# Antibody Fv mutants against the sporulation-specific cell division protein SsgB

Target, SsgB from Streptomycetaceae: MPGRHPMHDQGPAGGADSTALPLEAQLFVGEGQFIDLPVRFAYRREAPFAVLLEFPGPNEGAGAWEFSRDLLWEGLHEPAGLGDVRIWPPCHCRGRRQLRIMLVGNEGTALLDLPAKPLRDWLRDRSFALVPRGTESGLIDWDAELGRLVGDR

Starting Fv, numbered sequentially along each chain: VH: QVQLVQSGPEVKKPGASVKVSCKASGYTFTDYSISWVRQAPGQGLEWLGWINPNSGETNYAQKFQGRVTMTTDTSTSTASMELRSLRSDDTAVYYCARQRQVIIGEDLPTDDGPLDPWGQGTLVTVSS VL: DIQMTQSPVSLSASVGDRVTITCRASQSIDIFVNWYQQKPGRAPKLLIYYNDNLQTGGPSRFSGRGSETEFSLTISSLQPEDFATYYCQQVYSSPTTFGQGTKLEIK

All structures and effects on binding reported here were computed, not measured.

## Leucine in place of heavy-chain Pro109 and serine in place of light-chain Tyr50

The starting Fv served as the template. Its Pro109, in CDR-H3, had no stable target contact, while Tyr50, in CDR-L2, rested against target Met102. The pair of changes was predicted to be unfavorable for binding, and the mutant could not be placed reliably. Loss of the aromatic ring or of proline's rigidity could have been responsible.

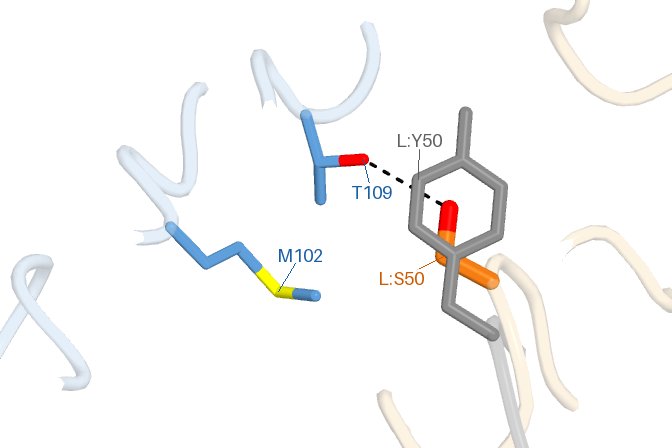
Serine in place of light-chain Tyr50 near target Met102 and Thr109, with the old side chain gray, the new one orange and target residues blue. Here and below, any dashes link polar atoms that lie close in one sampled model; some don't hold up in repeat predictions, and the text doesn't count them.

## Lysine in place of light-chain Ser93

Ser93, in CDR-L3, lay against target Glu31. The change was a predicted gain for binding, and the mutant became the template. Lysine kept that contact, and heavy-chain Gln101 added a backbone hydrogen bond with target Glu107. A positive charge plausibly suited the acidic Glu31, although no salt bridge appeared.

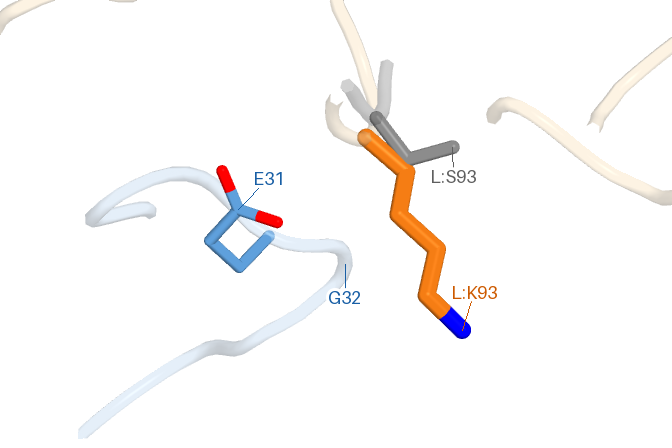
Lysine in place of light-chain Ser93 near target Glu31 and Gly32.

## Arginine in place of light-chain Tyr92

Tyr92 contacted target Phe28 and Gly32 and formed backbone hydrogen bonds with target Glu31 and Gly32. With arginine there, the modelled target was engaged far worse than by the template. No dependable binding arrangement emerged. A flexible, charged side chain was probably a poor substitute for a ring beside Phe28.

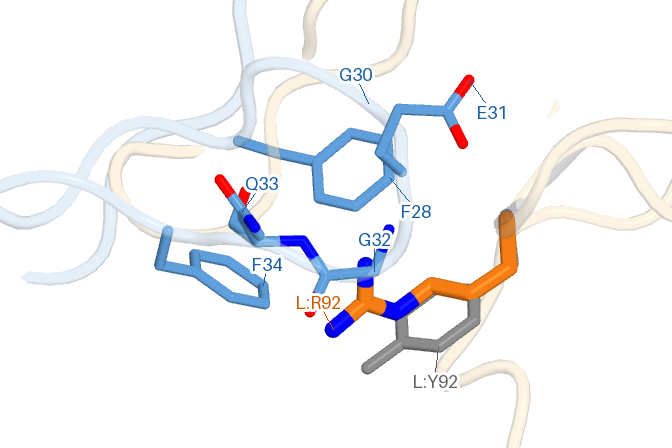
Arginine in place of light-chain Tyr92, overlaid on the template's pose near target Phe28, Glu31 and Gly32.

## Aspartate in place of light-chain Phe32

Phe32, in CDR-L1, sat against target Phe28 and Leu111. Aspartate was computed to be strongly unfavorable for binding, and the mutant's position on the target was uncertain. The change likely removed hydrophobic packing and left a charge against a nonpolar surface.

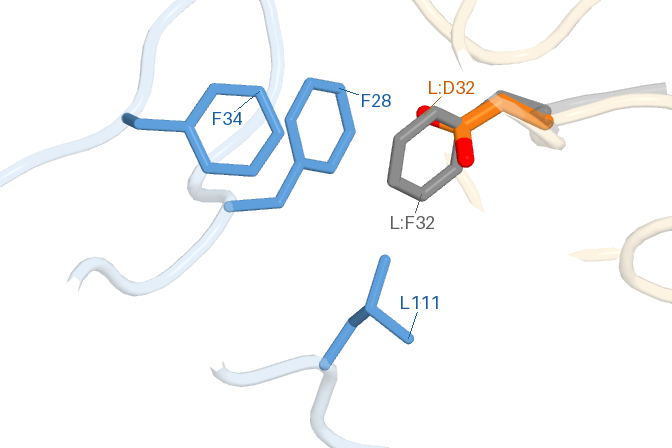
Aspartate in place of light-chain Phe32, overlaid on the template's pose near target Phe28, Phe34 and Leu111.

## Tyrosine in place of heavy-chain Gly105 and isoleucine in place of light-chain Tyr92

Gly105, in CDR-H3, had no persistent target contact, whereas Tyr92 lay along target Phe28, Glu31 and Gly32. Together the changes were a large predicted loss for binding, with no reliable complex. Isoleucine may have failed to replace the flat ring, or tyrosine may have crowded the heavy-chain loop.

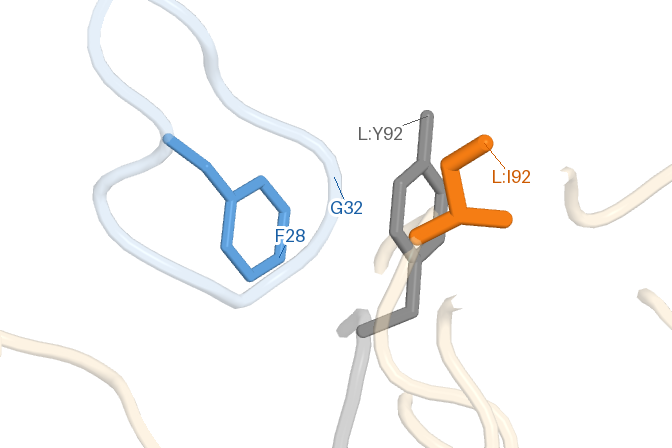
Isoleucine in place of light-chain Tyr92 near target Phe28 and Gly32.

## Aspartate in place of heavy-chain Gly105

This mutant changed only the glycine, which had no steady partner on the target. With aspartate in place, predicted engagement was far poorer than the template's, and the binding mode was unresolved. Lost contacts could not explain this. The loop may have needed glycine's small size or backbone freedom, which tyrosine also lacked.

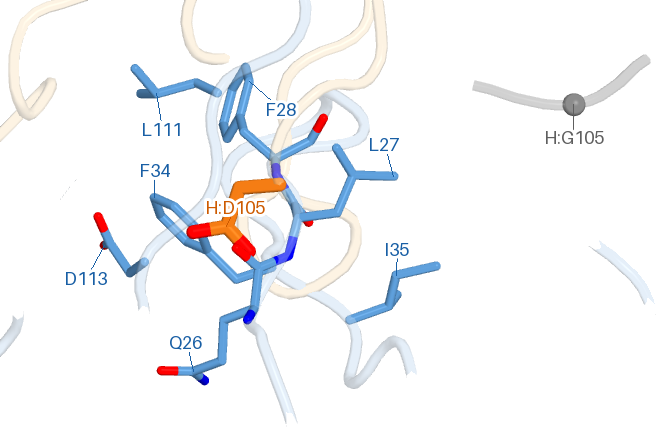
Aspartate in place of heavy-chain Gly105, overlaid on the template's pose near target Leu27, Phe28 and Leu111.

## Arginine in place of heavy-chain Tyr32 and leucine in place of light-chain Val91

Tyr32, in CDR-H1, leaned on target Glu107, and Val91 only grazed target Phe28. The combination was predicted to be about neutral for binding and was not kept. Arginine formed a salt bridge and a hydrogen bond with Glu107, while leucine remained marginal. Heavy-chain Gln101 lost its backbone bond with target Thr109, and heavy-chain Ile104 left target Ala62, perhaps offsetting the new charge pair.

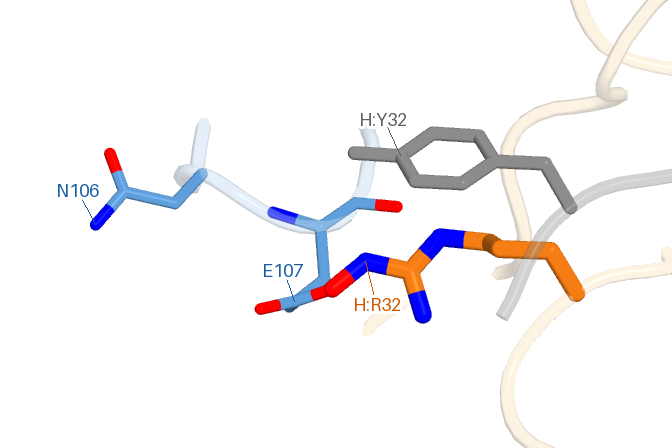
Arginine in place of heavy-chain Tyr32 near target Asn106 and Glu107.

## Lysine in place of heavy-chain Gln101

Gln101, in CDR-H3, made backbone hydrogen bonds with target Glu107 and Thr109. Lysine represented a computed gain for binding and entered the template. It preserved both bonds and added packing and a salt bridge with Glu107, although heavy-chain Ile103 lost contact with that residue. Heavy-chain Leu108, Thr110 and Asp112 also gained contacts. Pairing the charge without disturbing the backbone bonds probably helped.

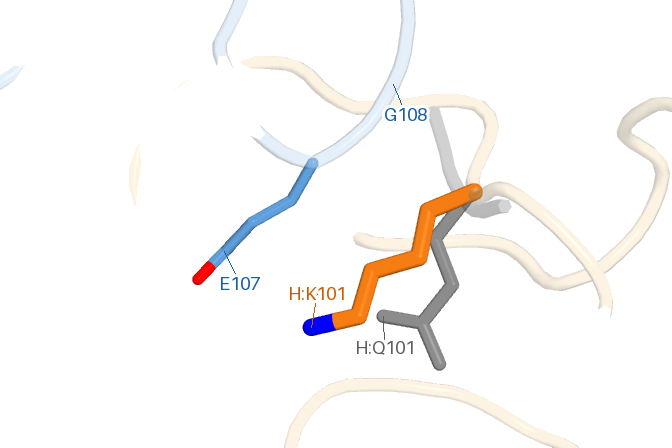
Lysine in place of heavy-chain Gln101 near target Glu107 and Gly108.

## Glutamate in place of heavy-chain Asp112, asparagine in place of light-chain Asp52 and aspartate in place of light-chain Tyr92

Asp112 touched target Gly30 and bonded to the backbone of target Glu31, close to its like charge. Asp52 formed a salt bridge with target Arg86, and Tyr92 contacted target Phe28, Glu31 and Gly32. The triple mutant was predicted to engage the target far worse than the template did, and it had no trustworthy placement. No single change could be blamed, but every mutant lacking Tyr92 had fared similarly.

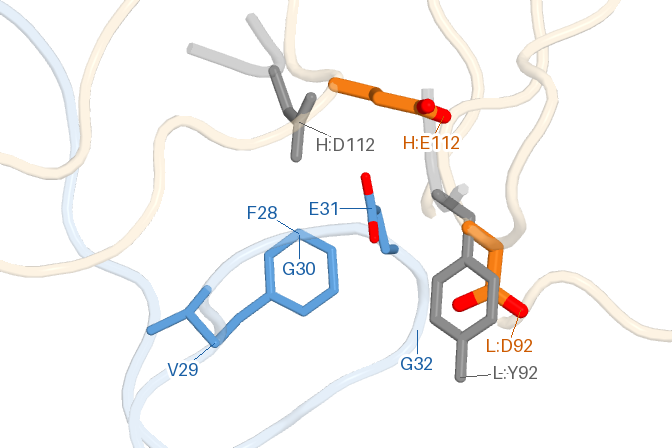
Aspartate in place of light-chain Tyr92 and glutamate in place of heavy-chain Asp112 near target residues Phe28 through Gly32.

## Methionine in place of heavy-chain Thr110

Thr110, in CDR-H3, rested on target Val29. Methionine was roughly neutral for predicted binding and was not adopted. It made no lasting contact, while light-chain Ser67 came against target Arg94. The threonine contact appeared dispensable.

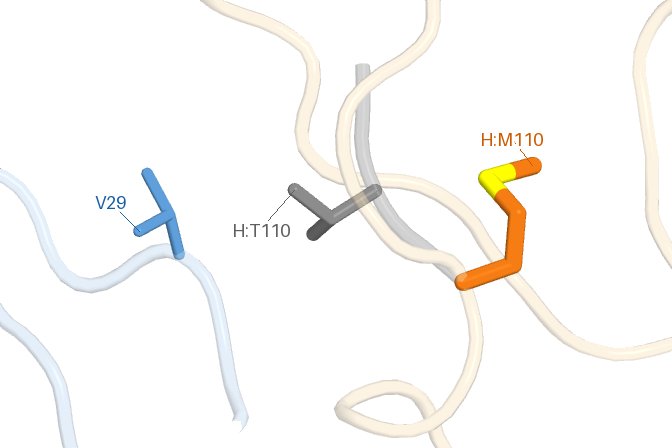
Methionine in place of heavy-chain Thr110 near target Val29.

## Glutamine in place of heavy-chain Val102 and glycine in place of heavy-chain Asp111

In the template's CDR-H3, Val102 contacted target Phe28, and Asp111 had no consistent partner. The pair amounted to a predicted gain for binding and was carried forward. Glutamine lay against target Leu27, and glycine brushed target Val29 and Gly30. Heavy-chain Arg100 and Pro109 gained contacts, while Leu108, Thr110 and Asp112 of that chain each lost one. The loop may have settled more comfortably, but neither change was tested alone.

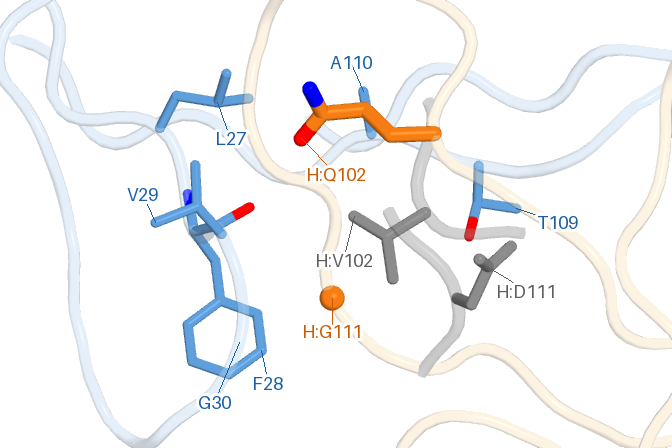
Glutamine in place of heavy-chain Val102 and glycine in place of heavy-chain Asp111 near target Leu27, Phe28, Val29 and Gly30.

## Tyrosine in place of light-chain Phe32

Phe32 still packed between target Phe28 and Leu111. With tyrosine there, the modelled target was engaged less well than by the template. The ring kept both contacts and reached target Phe34, but light-chain Ser94 lost a hydrogen bond to target Glu31. As with aspartate, a polar group may have suited this hydrophobic patch poorly.

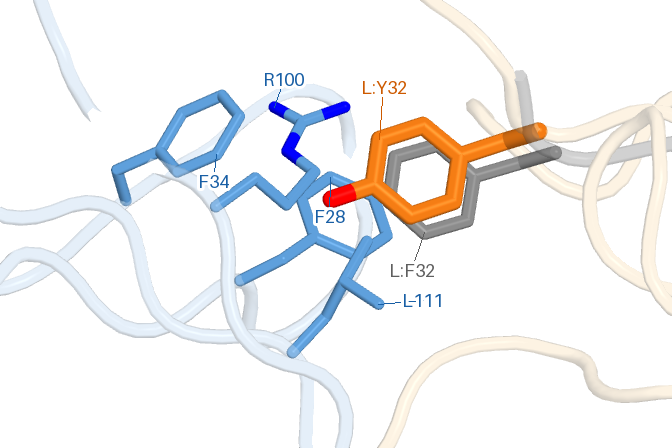
Tyrosine in place of light-chain Phe32 near target Phe28, Phe34 and Leu111.

## Proline in place of heavy-chain Glu106

Glu106, in CDR-H3, made no regular contact with the target. Proline was computed to be about neutral for binding, and the template was retained. The new residue also stayed clear, and heavy-chain Arg100 lost contact with target Gly108. Lying outside the interface probably made this position tolerant.

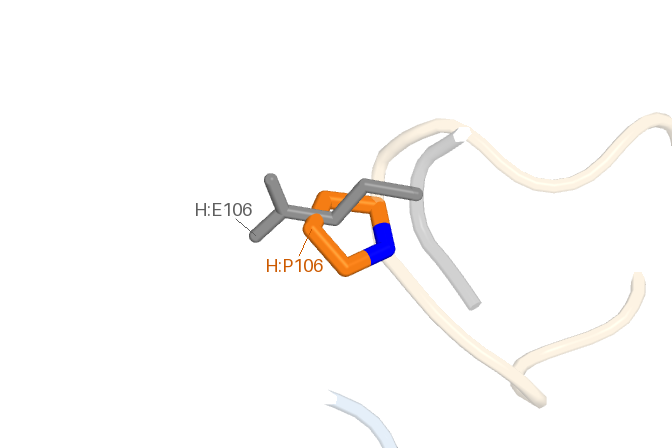
Proline in place of heavy-chain Glu106, with no target residue close enough to be drawn.

## Glutamine in place of heavy-chain Lys101, valine in place of heavy-chain Gln102 and serine in place of light-chain Asp52

Lys101 made backbone bonds with target Glu107 and Thr109, Gln102 touched target Leu27, and Asp52 paired with target Arg86. These changes, two of them reversions, were a predicted loss for binding. Position 101 kept only its Glu107 bond, valine met target Ala110, and serine gave up the salt bridge, merely skimming target Trp88. Light-chain Ser94 also lost a bond to target Glu31. Any of these losses could have contributed.

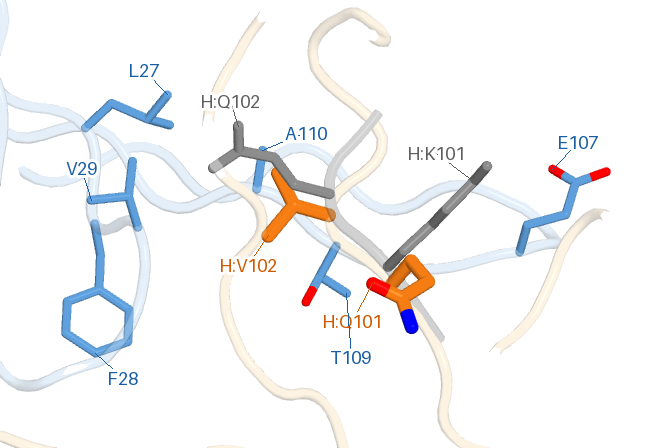
Glutamine in place of heavy-chain Lys101 and valine in place of heavy-chain Gln102 near target Leu27, Glu107, Thr109 and Ala110.

## Valine in place of heavy-chain Pro109

Pro109 now rested against target Val29. With valine in place, predicted engagement fell below the template's. Valine held no steady contact, heavy-chain Gln102 shifted from target Leu27 to Thr109, and heavy-chain Ile103 left target Trp65. Light-chain Ser94 again lost a bond to target Glu31. Proline may have maintained the loop's shape, consistent with the earlier leucine-containing mutant.

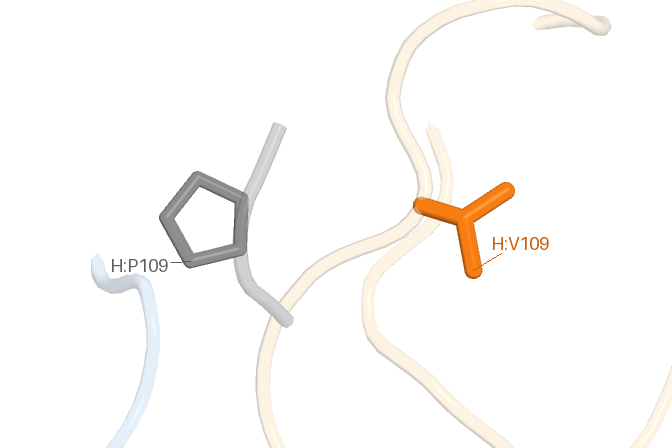
Valine in place of heavy-chain Pro109, with the template overlaid on the mutant's pose and no target residue close enough to be drawn.

## Asparagine in place of heavy-chain Arg100

This CDR-H3 arginine lay against target Gly108. Asparagine was predicted to be essentially neutral for binding and was not kept. It only skirted target Glu107 and Gly108, suggesting that arginine's length and charge contributed little.

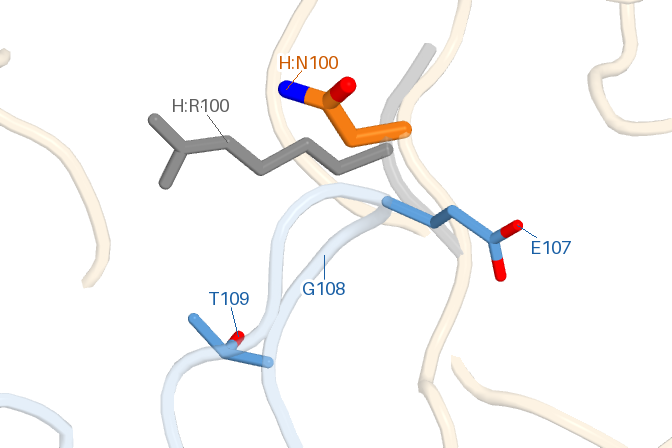
Asparagine in place of heavy-chain Arg100 near target Glu107, Gly108 and Thr109.

## Histidine, glutamine and proline in place of heavy-chain Tyr32, Arg100 and Glu106, respectively

Tyr32 contacted target Glu107 and bonded to the backbone of target Asn106. Arg100 touched target Gly108, and Glu106 had no stable partner. The three changes were a computed gain for binding and were kept. Histidine packed against Glu107 and hydrogen-bonded to it, while glutamine and proline made only glancing contacts. Heavy-chain Asp112 gained contacts with target Gly30 and Glu31, and light-chain Glu68 with target Arg94, while heavy-chain Leu108 and Pro109 each lost one. Proline alone had been neutral, but the benefit could not be assigned to one change.

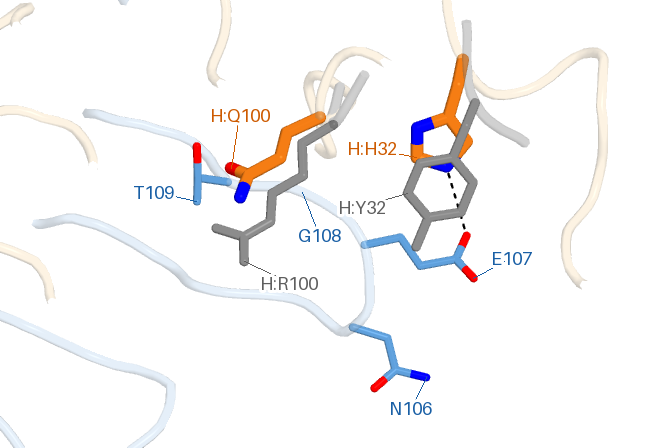
Histidine in place of heavy-chain Tyr32 and glutamine in place of heavy-chain Arg100 near target Asn106, Glu107, Gly108 and Thr109.

## The resulting Fv and the target's preferences

This last mutant was the best overall, with a confidently modelled interface and predicted binding far better than at the start. It carried light-chain Lys93 and heavy-chain His32, Gln100, Lys101, Gln102, Pro106 and Gly111.

Final Fv: VH: QVQLVQSGPEVKKPGASVKVSCKASGYTFTDHSISWVRQAPGQGLEWLGWINPNSGETNYAQKFQGRVTMTTDTSTSTASMELRSLRSDDTAVYYCARQQKQIIGPDLPTGDGPLDPWGQGTLVTVSS VL: DIQMTQSPVSLSASVGDRVTITCRASQSIDIFVNWYQQKPGRAPKLLIYYNDNLQTGGPSRFSGRGSETEFSLTISSLQPEDFATYYCQQVYKSPTTFGQGTKLEIK

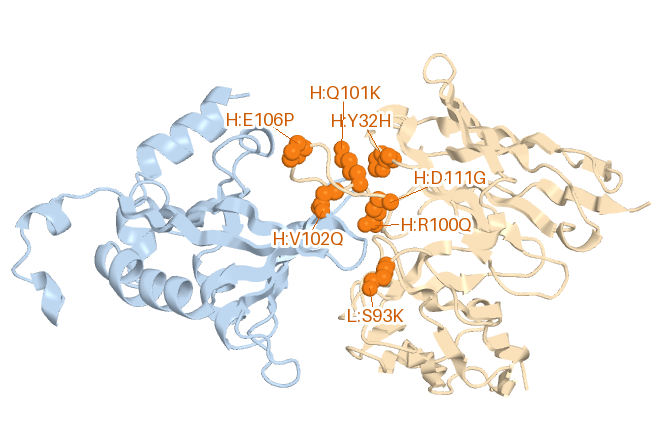
The whole final complex, with the target pale blue, the Fv pale orange and side chains that differ from the start as orange spheres.

The predictions favored light-chain aromatic rings on the target's nonpolar surface: Phe32 against Phe28 and Leu111, Tyr92 against Phe28 and Gly32 and, less certainly, Tyr50 against Met102. Heavy-chain Ile103 and Ile104, never varied, supplied hydrophobic packing around target Trp65, Phe55 and Ala110. Heavy-chain residues 101 and 103 also bonded to the backbone of target Thr109.

Near the target's acidic loops, the predictions favored lysine at light-chain 93 beside Glu31 and at heavy-chain 101 beside Glu107, although neither formed a salt bridge in the final model. Light-chain Asp30 and Glu68 paired with target Arg100 and Arg94. Heavy-chain positions 100, 106 and 110 tolerated the changes tried. The predictions argued against polar groups at light-chain 32, removal of the light-chain Tyr92 ring, and replacement of heavy-chain Gly105 or Pro109, which probably shaped CDR-H3.